Swapping side chains in an antibody against an isochorismatase-like protein

The chemical problem at this site was that nonpolar side chains lay among amides, histidines and carboxylates, spread over helices, loops and strand. An antibody covering such a surface must fit the greasy parts while replacing the water it strips from the polar ones. The target was an isochorismatase-like domain-containing protein from Bacillales, possibly just one domain of it.

Target sequence: MQRKTALLVIDVQVGIVEGPEIGPVFQKEDVLQTIKKLISTARSQSIPVVYVQDLDVAAQDSAEFQIHPEIAPLSDELVIRKKATDAFQLTELHKELQAREINHLAVVGCKTEYCVDTTCRRATTLGYDVTLVADAHSTTGNDVLSAERIIAHHNALLHGLDNVSGFVMVRHSGENVFEPTHDQYR

Starting antibody Fv: VH: EVKLEESGAELVRPGASVTLSCAASGYEYGIVYFHWVKQPPVGGLEWIGTLDFHKGLTAYNQNFKGRATLTADKSSSTAYMELRSLTSEDSAVYYCTRRVIPIGFSPEELERYYWGQGTSVTVSS VL: DIQMTQSPSSLSASLGGKVTITCQSSQDISGSVGWYQHKPGKGPRLLIHYATTRQPDIPSRFSGSGSGRDYSFSISNLEPEDTATYYCLQDQSDPWTFGAGTKLELK

A model of the two together, with the target as the first chain:
């Protein structure tokens, strides 16, 4: 079966990216620019760009809740709002992706060890192959690990994570991440 | 500087197997792939397969599937290719390459490719 | 499989001159092309990555360009050590596929 890709942009919201309460994320300018370039490339190739917004970030009428203005969705691009860490949980995301015959996700966004991690793992249990873009997700640090160490750890850990019906491959934004490589390793 | 050292020349009979090695002398943290490439005496270069060094994932060119096996020894940073059921058409120089995909943030982050010097395999009766 | 059609098959050029080698892929490869120099007795050496990006320590007289299906590689101000065979390689899709090569000789 031919693979059909969507770019999934997870929680790239002003409050997470810029802070001060949740963010700022590590290397926010670099990660935003990488995500912006990936979105531009996806649009030029007619690859659907699907955004996720977390309702727990801030009040919906606040500036902090907004998807970051540098990567704002087009009027015809899908925006999914969630409360759970898992972008699929209690949302229309799976249904909307299936309606578009999507079976491969290129994943970018925030935060690496929360919504990005959880959503990547859940996608593979739902039958999606996942390409996590190594330089297009970020987070903040904690008392145990710096943000930089968390990002590197997750790239190493999630690469090859296999749930039988799908698995994660971690690739760099310099590659054509919208052309899946998963079937080569099956 | 990372160097790849490939095993020495092989002279083998038809029907035999050969195992070639490719040892890395330096380490870079990252997602590490080893690729194997055939250069026949006449004709162009041909990709044999790819090994994900740490995770053990393998991909093979259809022309070699079932005859080639790629493996890794993490303790010695060495990749291996076993090629079975050799014929005279397998006489070639075989290259390994090591590709490192960065896993952290770096402003000059590029994938890195390192090539071995090649191993000559001659299949004769 | 993605076919890479490389031309010319050989070139003869003068010191200080410029040469251009082309590769055309059988389908859009979105810049996933590398250019390699190969000298006898040595492994191939990557010069240009992702169509246009020179590797560290590669002189600026080596350059790459192109997009979609059409890619070019140029060497300006030719020097004697540039005598080699040059290959393009697509690595967007498995199997990796190489151009047939271009043998460059300096007069």
């Amino acid at each position: 079966m031919q693979r059909k890709t969507a770019l999934l942009v997870i929680d790239v919201q002003v409050g997470i990216v810029e802070g001060p309460e949740i963010g700022p994320v590590f290397q926010k300018e670099d990660v935003l620019q990488t995500i912006k370039k990936l979105i531009s490339t996806a649009r030029s190739q007619s690859i659907p760009v699907v955004y996720v917004q977390d309702l727990d970030v801030a009040a919906q009428d606040s500036a902090e809740f907004q998807i970051h203005p540098e990567i704002a969705p087009l009027s015809d691009e899908l925006v999914i709002r969630k409360k759970a860490t898992d972008a699929f949980q209690l949302t229309e995301l799976h249904k909307e992706l299936q309606a578009r015959e999507i079976n491969h996700l290129a994943v970018v966004g925030c935060k690496t060890e929360y919504c990005v991690d959880t959503t990547c793992r859940r996608a593979t249990t739902l039958g999606y192959d996942v390409t996590l873009v190594a330089d297009a997700h970020s987070t903040t640090g904690n008392d145990v690990l710096s943000a930089e160490r968390i990002i590197a750890h997750h790239n190493a850990l999630l690469h090859g994570l296999d749930n039988v019906s799908g698995f994660v491959m971690v690739r760099h934004s310099g590659e054509n991440v919208f052309e899946p490589t998963h079937d080569q390793y099956r | 500087e990372v160097k790849l050292e490939e095993s020495g020349a092989e002279l083998v009979r038809p029907g035999a197997s050969v195992t070639l090695s490719c040892a890395a002398s330096g380490y870079e943290y990252g997602i590490v792939y080893f690729h194997w490439v055939k250069q026949p005496p006449v004709g162009g270069l041909e990709w044999i397969g790819t090994l994900d060094f740490h995770k053990g994932l393998t991909a093979y060119n259809q022309n070699f599937k079932g005859r080639a096996t790629l493996t890794a020894d993490k303790s010695s940073s060495t990749a291996y290719m076993e090629l079975r059921s050799l014929t005279s058409e397998d006489s070639a120089v075989y290259y390994c390459t090591r590709r490192v995909i960065p896993i952290g943030f770096s402003p000059e982050e590029l994938e890195r490719y390192y090539w071995g010097q090649g191993t000559s395999v001659t299949v004769s009766s | 499989d993605i076919q890479m059609t490389q031309s010319p098959s050989s070139l003869s050029a003068s010191l200080g001159g410029k040469v251009t080698i082309t590769c055309q892929s059988s389908q859009d490869i979105s810049g996933s092309v590398g250019w390699y120099q190969h000298k006898p007795g040595k492994g191939p050496r990557l010069l240009i990555h992702y169509a246009t990006t020179r590797q560290p320590d590669i002189p600026s007289r080596f350059s790459g360009s192109g997009s979609g299906r059409d890619y070019s590689f140029s060497i300006s101000n030719l020097e004697p050590e540039d005598t080699a065979t040059y290959y393009c390689l697509q690595d967007q899709s498995d199997p990796w596929t190489f151009g047939a090569g271009t043998k460059l000789e300096l007069k």

Every structure and every effect on binding here came from a model's predictions, and none was measured. Numbering runs sequentially along each chain, without a standard antibody scheme. Each candidate was built on and compared with the reference, meaning the best design up to that point.

The first candidate combined heavy-chain p.Thr58Ile with light-chain p.Gly31Asn and was predicted to be neutral. Heavy-chain position 58, in CDR-H2, only grazed target Gln184 and Tyr185 as either Thr or Ile, and light-chain position 31 had no lasting contact before or after. Both seemed too peripheral for these swaps to matter, and the starting design remained the reference.

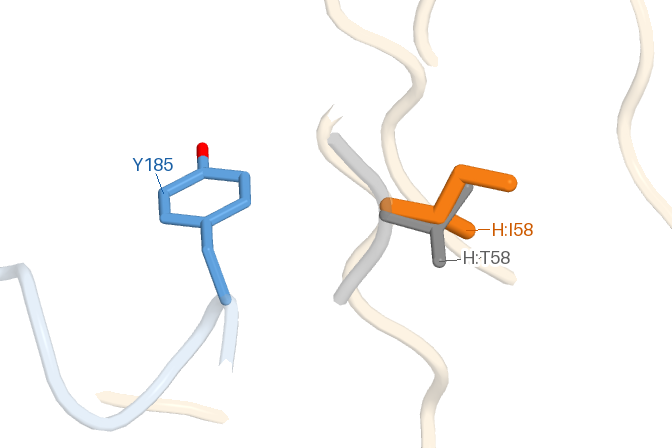
Heavy-chain p.Thr58Ile near target Tyr185, with the old side chain gray, the new one orange and target residues blue. The close-ups each come from a single predicted structure, whose polar contacts are dashed; the text counts only contacts that most of the models share.

Heavy-chain p.Ala59Leu with heavy-chain p.Ile103Val was predicted to be strongly deleterious. The model could no longer place the antibody reliably, so there were no new contacts to read. In the reference, Ala59 of CDR-H2 sat against target Gln184 and Tyr185. Ile103 of CDR-H3 lay on target Ala152 and Asn155, with a backbone hydrogen bond to the latter. Leucine may have crowded a spot suited to a methyl group, though this pair could not separate that from the shortening at 103.

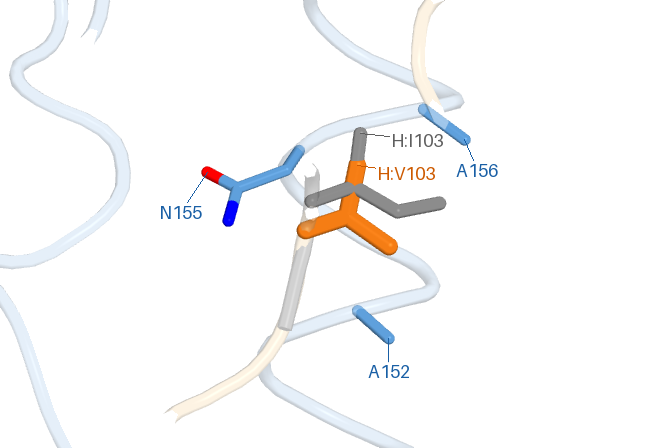
Heavy-chain p.Ile103Val with target Ala152, Asn155 and Ala156.

Next came heavy-chain p.Ile103His and p.Phe105Arg, together predicted to be severely deleterious. No trustworthy pose emerged. Phe105 had rested among target Phe26, Gln27, Val31, Asp135 and Ile151, a patch with much nonpolar surface. Exchanging both hydrophobic CDR-H3 side chains for polar ones probably made the loop costly to bury, even with target Asp135 available as a partner for arginine.

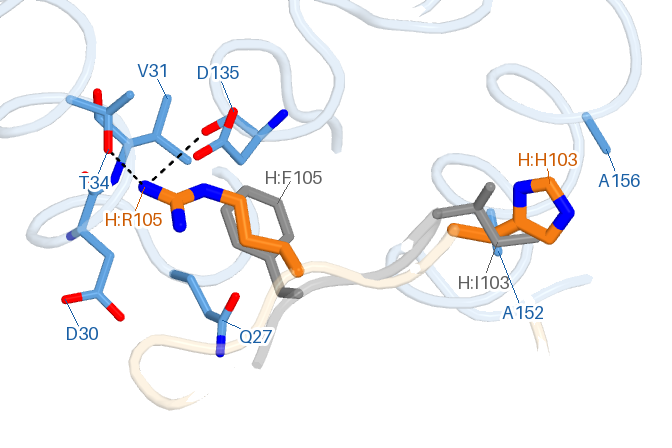
Heavy-chain p.Phe105Arg and p.Ile103His with target residues including Gln27, Val31, Asp135 and Ala152.

The candidate carrying heavy-chain p.Tyr33Ala and p.Leu57Arg was also predicted to be strongly deleterious, and its placement was uncertain. Tyr33 of CDR-H1 had hydrogen-bonded to target His159 and shared the surface of target Tyr185 with Leu57 of CDR-H2. Alanine removed both ring and hydroxyl, while arginine introduced a charge where a hydrocarbon had been. Either could have been responsible.

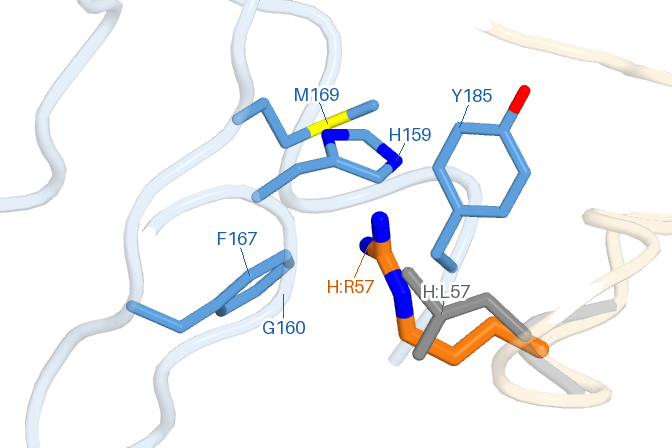
Heavy-chain p.Leu57Arg laid onto the earlier pose, near target His159, Phe167, Met169 and Tyr185.

At the same positions, heavy-chain p.Tyr33Pro plus p.Leu57Glu was predicted to be highly deleterious, again without a dependable complex. Proline could not supply tyrosine's hydrogen bond to target His159 and may have strained the backbone. Since reversing the charge at 57 brought no rescue, the likelier common problem was the loss of Tyr33, the loss of nonpolar cover on target Tyr185, or both.

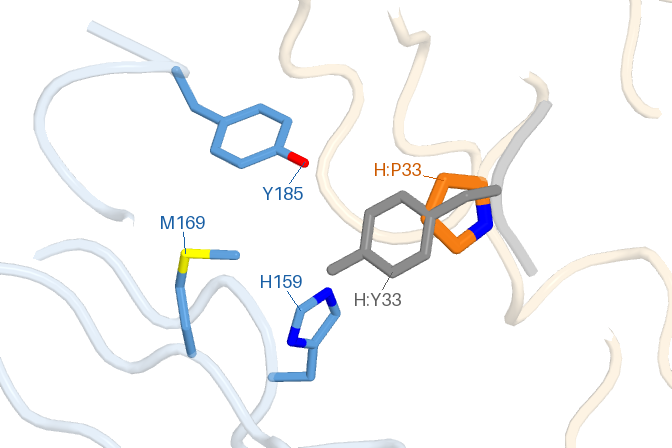
Heavy-chain p.Tyr33Pro laid onto the earlier pose, near target His159, Met169 and Tyr185.

For heavy-chain p.Ala59Gln with light-chain p.Ser30Asn, the predicted effect was strongly deleterious. The model found no convincing arrangement. Ser30 of CDR-L1 had leaned on target Asn176, and a larger amide might have disturbed that. However, glutamine and leucine at heavy-chain 59 differed in polarity and both accompanied a collapse, which suggested limited room beside target Gln184 and Tyr185.

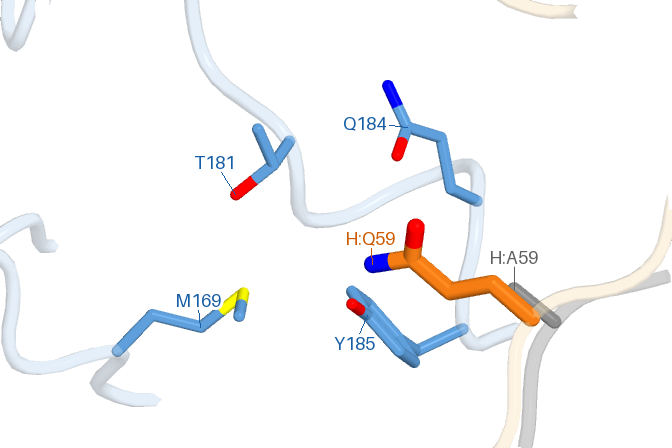
Heavy-chain p.Ala59Gln laid onto the earlier pose, near target Met169, Thr181, Gln184 and Tyr185.

Heavy-chain p.Ile31Gly and p.Asp52Gly were jointly predicted to be very deleterious, leaving the pose unresolved. Ile31 of CDR-H1 had covered target His159 and Val170, while Asp52 of CDR-H2 hydrogen-bonded to that same histidine. The glycines thus took away both a nonpolar neighbor and a polar partner of the imidazole, and may also have loosened the loops.

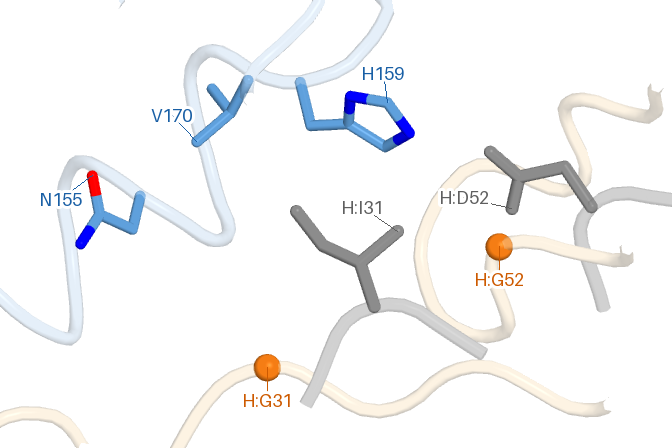
Heavy-chain p.Ile31Gly and p.Asp52Gly with target Asn155, His159 and Val170.

Light-chain p.Ser30Gly paired with light-chain p.Ser93Thr was predicted to be neutral. Glycine kept only a faint contact with target Asn176, and threonine in CDR-L3 brushed target Gln184 much as serine had. Light-chain Gln92 picked up a contact with target Glu179. The Ser30 side chain therefore appeared dispensable here, and the reference stayed unchanged.

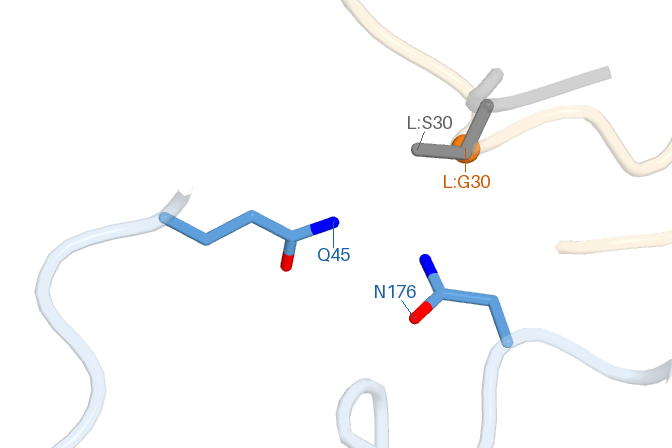
Light-chain p.Ser30Gly with target Gln45 and Asn176.

A candidate with heavy-chain p.Phe105Leu and light-chain p.Gln92Leu was predicted to be neutral as well, and was not kept. Leu105 reached the same target residues as phenylalanine, suggesting that this patch needed hydrophobic bulk but no aromatic ring. Light-chain Leu92 stayed on target Asn176 and also met Glu179, polar neighbors that offered a hydrocarbon little obvious reward.

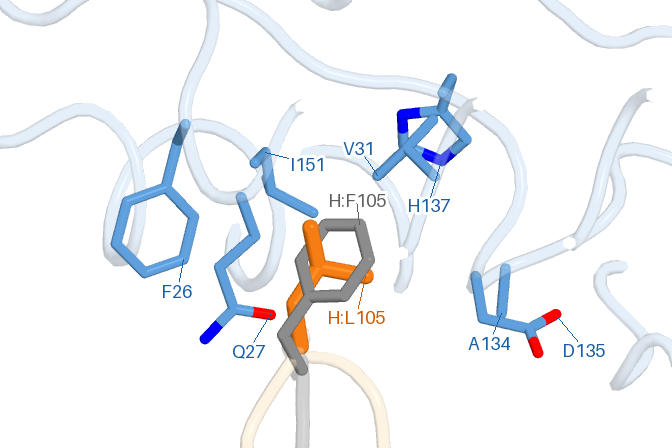
Heavy-chain p.Phe105Leu with target residues including Phe26, Gln27, Val31, Asp135 and Ile151.

Heavy-chain p.Phe105Leu with light-chain p.Asp94Gly was predicted to be beneficial. Leu105 held target Phe26, Gln27, Asp135 and Ile151, though Val31 dropped out in this model. Asp94 of CDR-L3 had pressed against target Gln184, which glycine hardly reached. Lighter contact did not explain the gain. The preceding neutral result pointed tentatively to Gly94, which might have spared a carboxylate from partial burial or relaxed the loop, but neither swap was tested alone. Both were carried into the new reference.

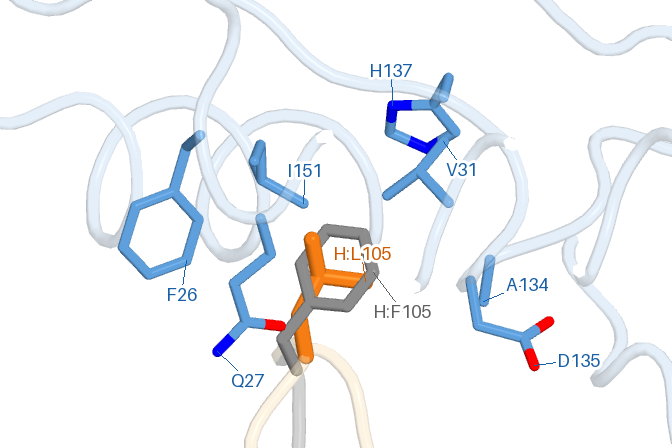
Heavy-chain p.Phe105Leu beside target Phe26, Gln27, Val31, Asp135 and Ile151.

On that background, heavy-chain p.Asp52Ser with light-chain p.Tyr50Lys was predicted to be strongly deleterious. The antibody adopted a different pose, in which neither new residue consistently met the target. Gone were the Asp52 hydrogen bond to target His159 and the contact of Tyr50, in CDR-L2, with target Gly174 and Glu175. Lysine formed no salt bridge to that glutamate, and serine, like glycine earlier, probably could not stand in for the carboxylate.

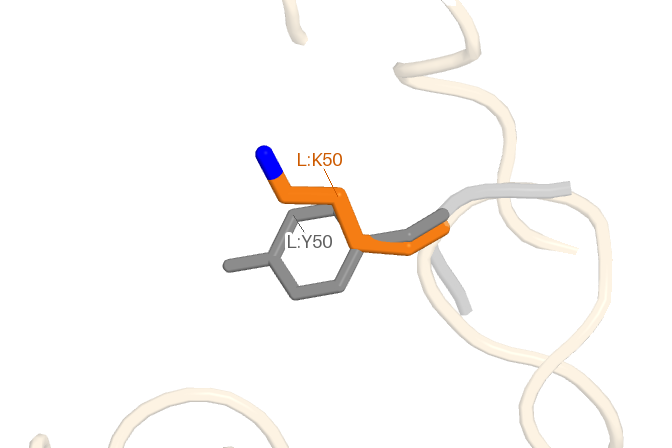
Light-chain p.Tyr50Lys, with the old binder laid onto the new pose and no target residue close enough to draw.

The pairing of heavy-chain p.Ala59Leu and p.Pro102Leu was predicted to be severely deleterious and yielded no credible pose. Pro102 had only skimmed target Ala134, although its ring may have shaped CDR-H3. Leucine at 59 had now fared badly with different partners, strengthening the suspicion of crowding at target Gln184 and Tyr185.

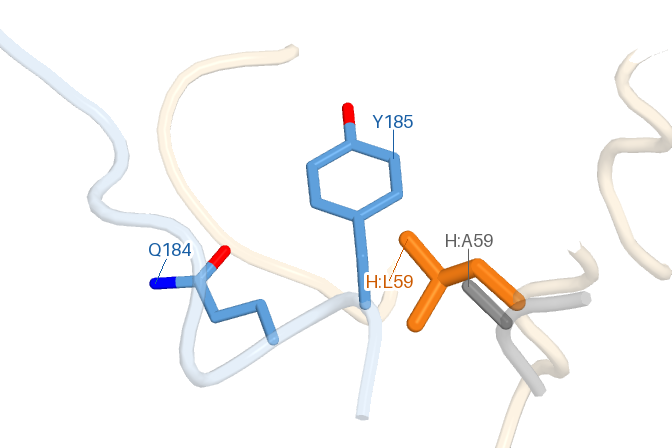
Heavy-chain p.Ala59Leu with target Gln184 and Tyr185.

Heavy-chain p.Leu57Ile together with p.Ala59Leu was likewise predicted to be strongly deleterious, with no reliable placement. Isoleucine preserved the hydrophobicity of the residue that had lain on target Tyr185, while moving its branch point. The enlargement at 59 was again the simpler suspect, so little could be concluded about isoleucine itself.

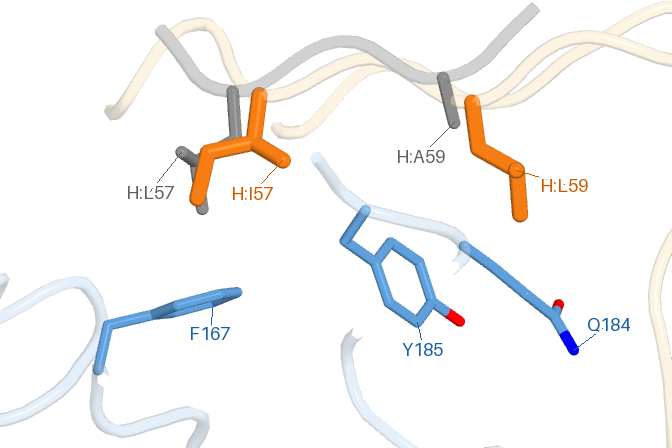
Heavy-chain p.Ala59Leu and p.Leu57Ile with target Phe167, Gln184 and Tyr185.

Heavy-chain p.Ile103Val and light-chain p.Tyr50Glu were predicted to be deleterious in combination. Val103 retained the contacts with target Ala152 and Asn155, including the backbone hydrogen bond, and added Ala156. Heavy-chain Tyr33 also showed its hydrogen bond to target His159, which this reference lacked. Light-chain Glu50, however, scarcely reached target Gly174 and Glu175. Lost ring packing, perhaps compounded by repulsion between the glutamates, was the more plausible cause. Valine's preserved contacts also suggested that Leu59 had driven their earlier joint collapse.

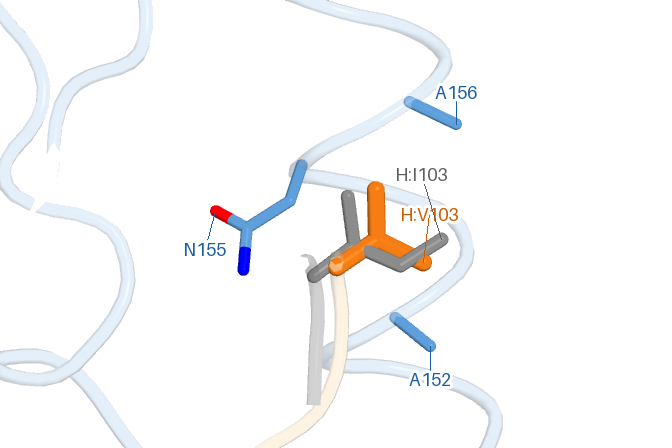
Heavy-chain p.Ile103Val beside target Ala152, Asn155 and Ala156.

Heavy-chain p.Ile101Met with light-chain p.Pro95Leu was predicted to be beneficial. Ile101 of CDR-H3 had been in marginal contact with target His172 and Glu175, whereas the longer, flexible methionine settled on Val170 and Arg171. Pro95 of CDR-L3 had made no stable contact, but leucine lay against target Thr181, Gln184 and Tyr185. Both swaps plausibly filled unused surface, and their contributions could not be separated.

The surroundings shifted too. Light-chain Gln92 gained a hydrogen bond to target Arg171, while target Asn176 gained a hydrogen bond from the light-chain Asp28 backbone and contact with light-chain Ser30. Target Glu175 lost its contact with light-chain Tyr50, but also its unfavorable proximity to heavy-chain Glu111. This candidate became the reference.

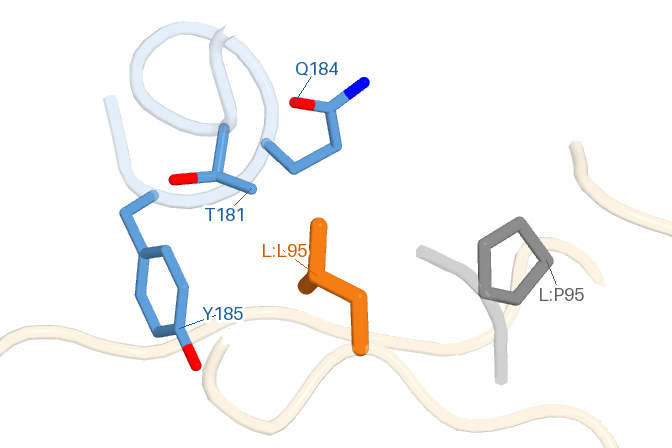
Light-chain p.Pro95Leu with target Thr181, Gln184 and Tyr185, the old binder laid onto the new pose.

Heavy-chain p.Leu105Arg plus light-chain p.Gln92Met was predicted to be deleterious. Arginine left the patch that leucine occupied, from target Phe26 and Val31 to Ile151, and merely brushed Glu148. Methionine touched target Glu179 and Thr181 but gave up glutamine's hydrogen bonds to Arg171 and the Asn176 backbone. Leucine at light-chain 92 had been tolerated earlier, before those bonds formed. A new hydrogen bond from light-chain Ser30 to target Gln45 evidently did not compensate, and the reference stood.

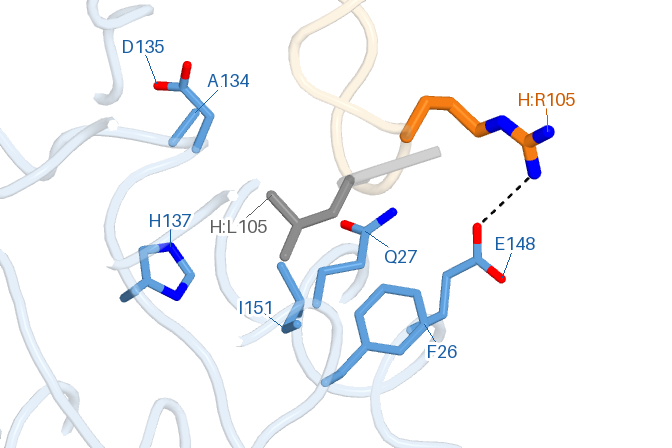
Heavy-chain p.Leu105Arg with target residues including Phe26, Asp135, Glu148 and Ile151.

The best design overall carried heavy-chain p.Ile101Met and p.Phe105Leu with light-chain p.Asp94Gly and p.Pro95Leu. Its interface was modelled with confidence, and the swaps together were predicted to be strongly beneficial relative to the start.

Final antibody Fv: VH: EVKLEESGAELVRPGASVTLSCAASGYEYGIVYFHWVKQPPVGGLEWIGTLDFHKGLTAYNQNFKGRATLTADKSSSTAYMELRSLTSEDSAVYYCTRRVMPIGLSPEELERYYWGQGTSVTVSS VL: DIQMTQSPSSLSASLGGKVTITCQSSQDISGSVGWYQHKPGKGPRLLIHYATTRQPDIPSRFSGSGSGRDYSFSISNLEPEDTATYYCLQDQSGLWTFGAGTKLELK

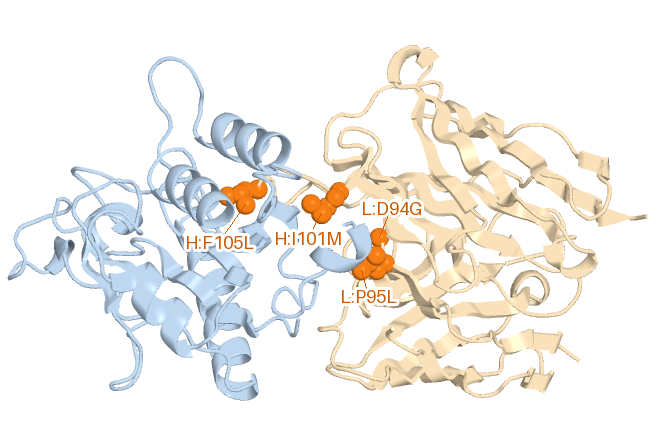
The whole final complex, with the target pale blue, the antibody pale orange and side chains differing from the start as orange spheres.

The predictions favored hydrophobic heavy-chain residues along CDR-H3: Met101 on target Val170 and Arg171, Ile103 on Ala152 and Asn155, and Leu or Phe at 105 on the patch around Phe26 and Ile151. Target His159 was best served by heavy-chain Ile31 for cover and Asp52 for hydrogen bonding, with the unvaried heavy-chain Lys55 bonding to the backbone of target Ala156, Leu157 and His159. Around target Gln184 and Tyr185, they favored heavy-chain Leu57 and a small Ala59, alongside light-chain Gly94 and Leu95. Target Arg171, Glu175 and Asn176 suited neutral polar partners, supplied by light-chain Gln92 and Ser93.

With the caveat that swaps always came in pairs, the predictions argued against enlarging heavy-chain 59, putting a charge at heavy-chain 57, or placing arginine at heavy-chain 105. They also disfavored stripping heavy-chain Asp52 or Tyr33, although the latter was not a steady contact in the final model, and replacing light-chain Tyr50 with either charge.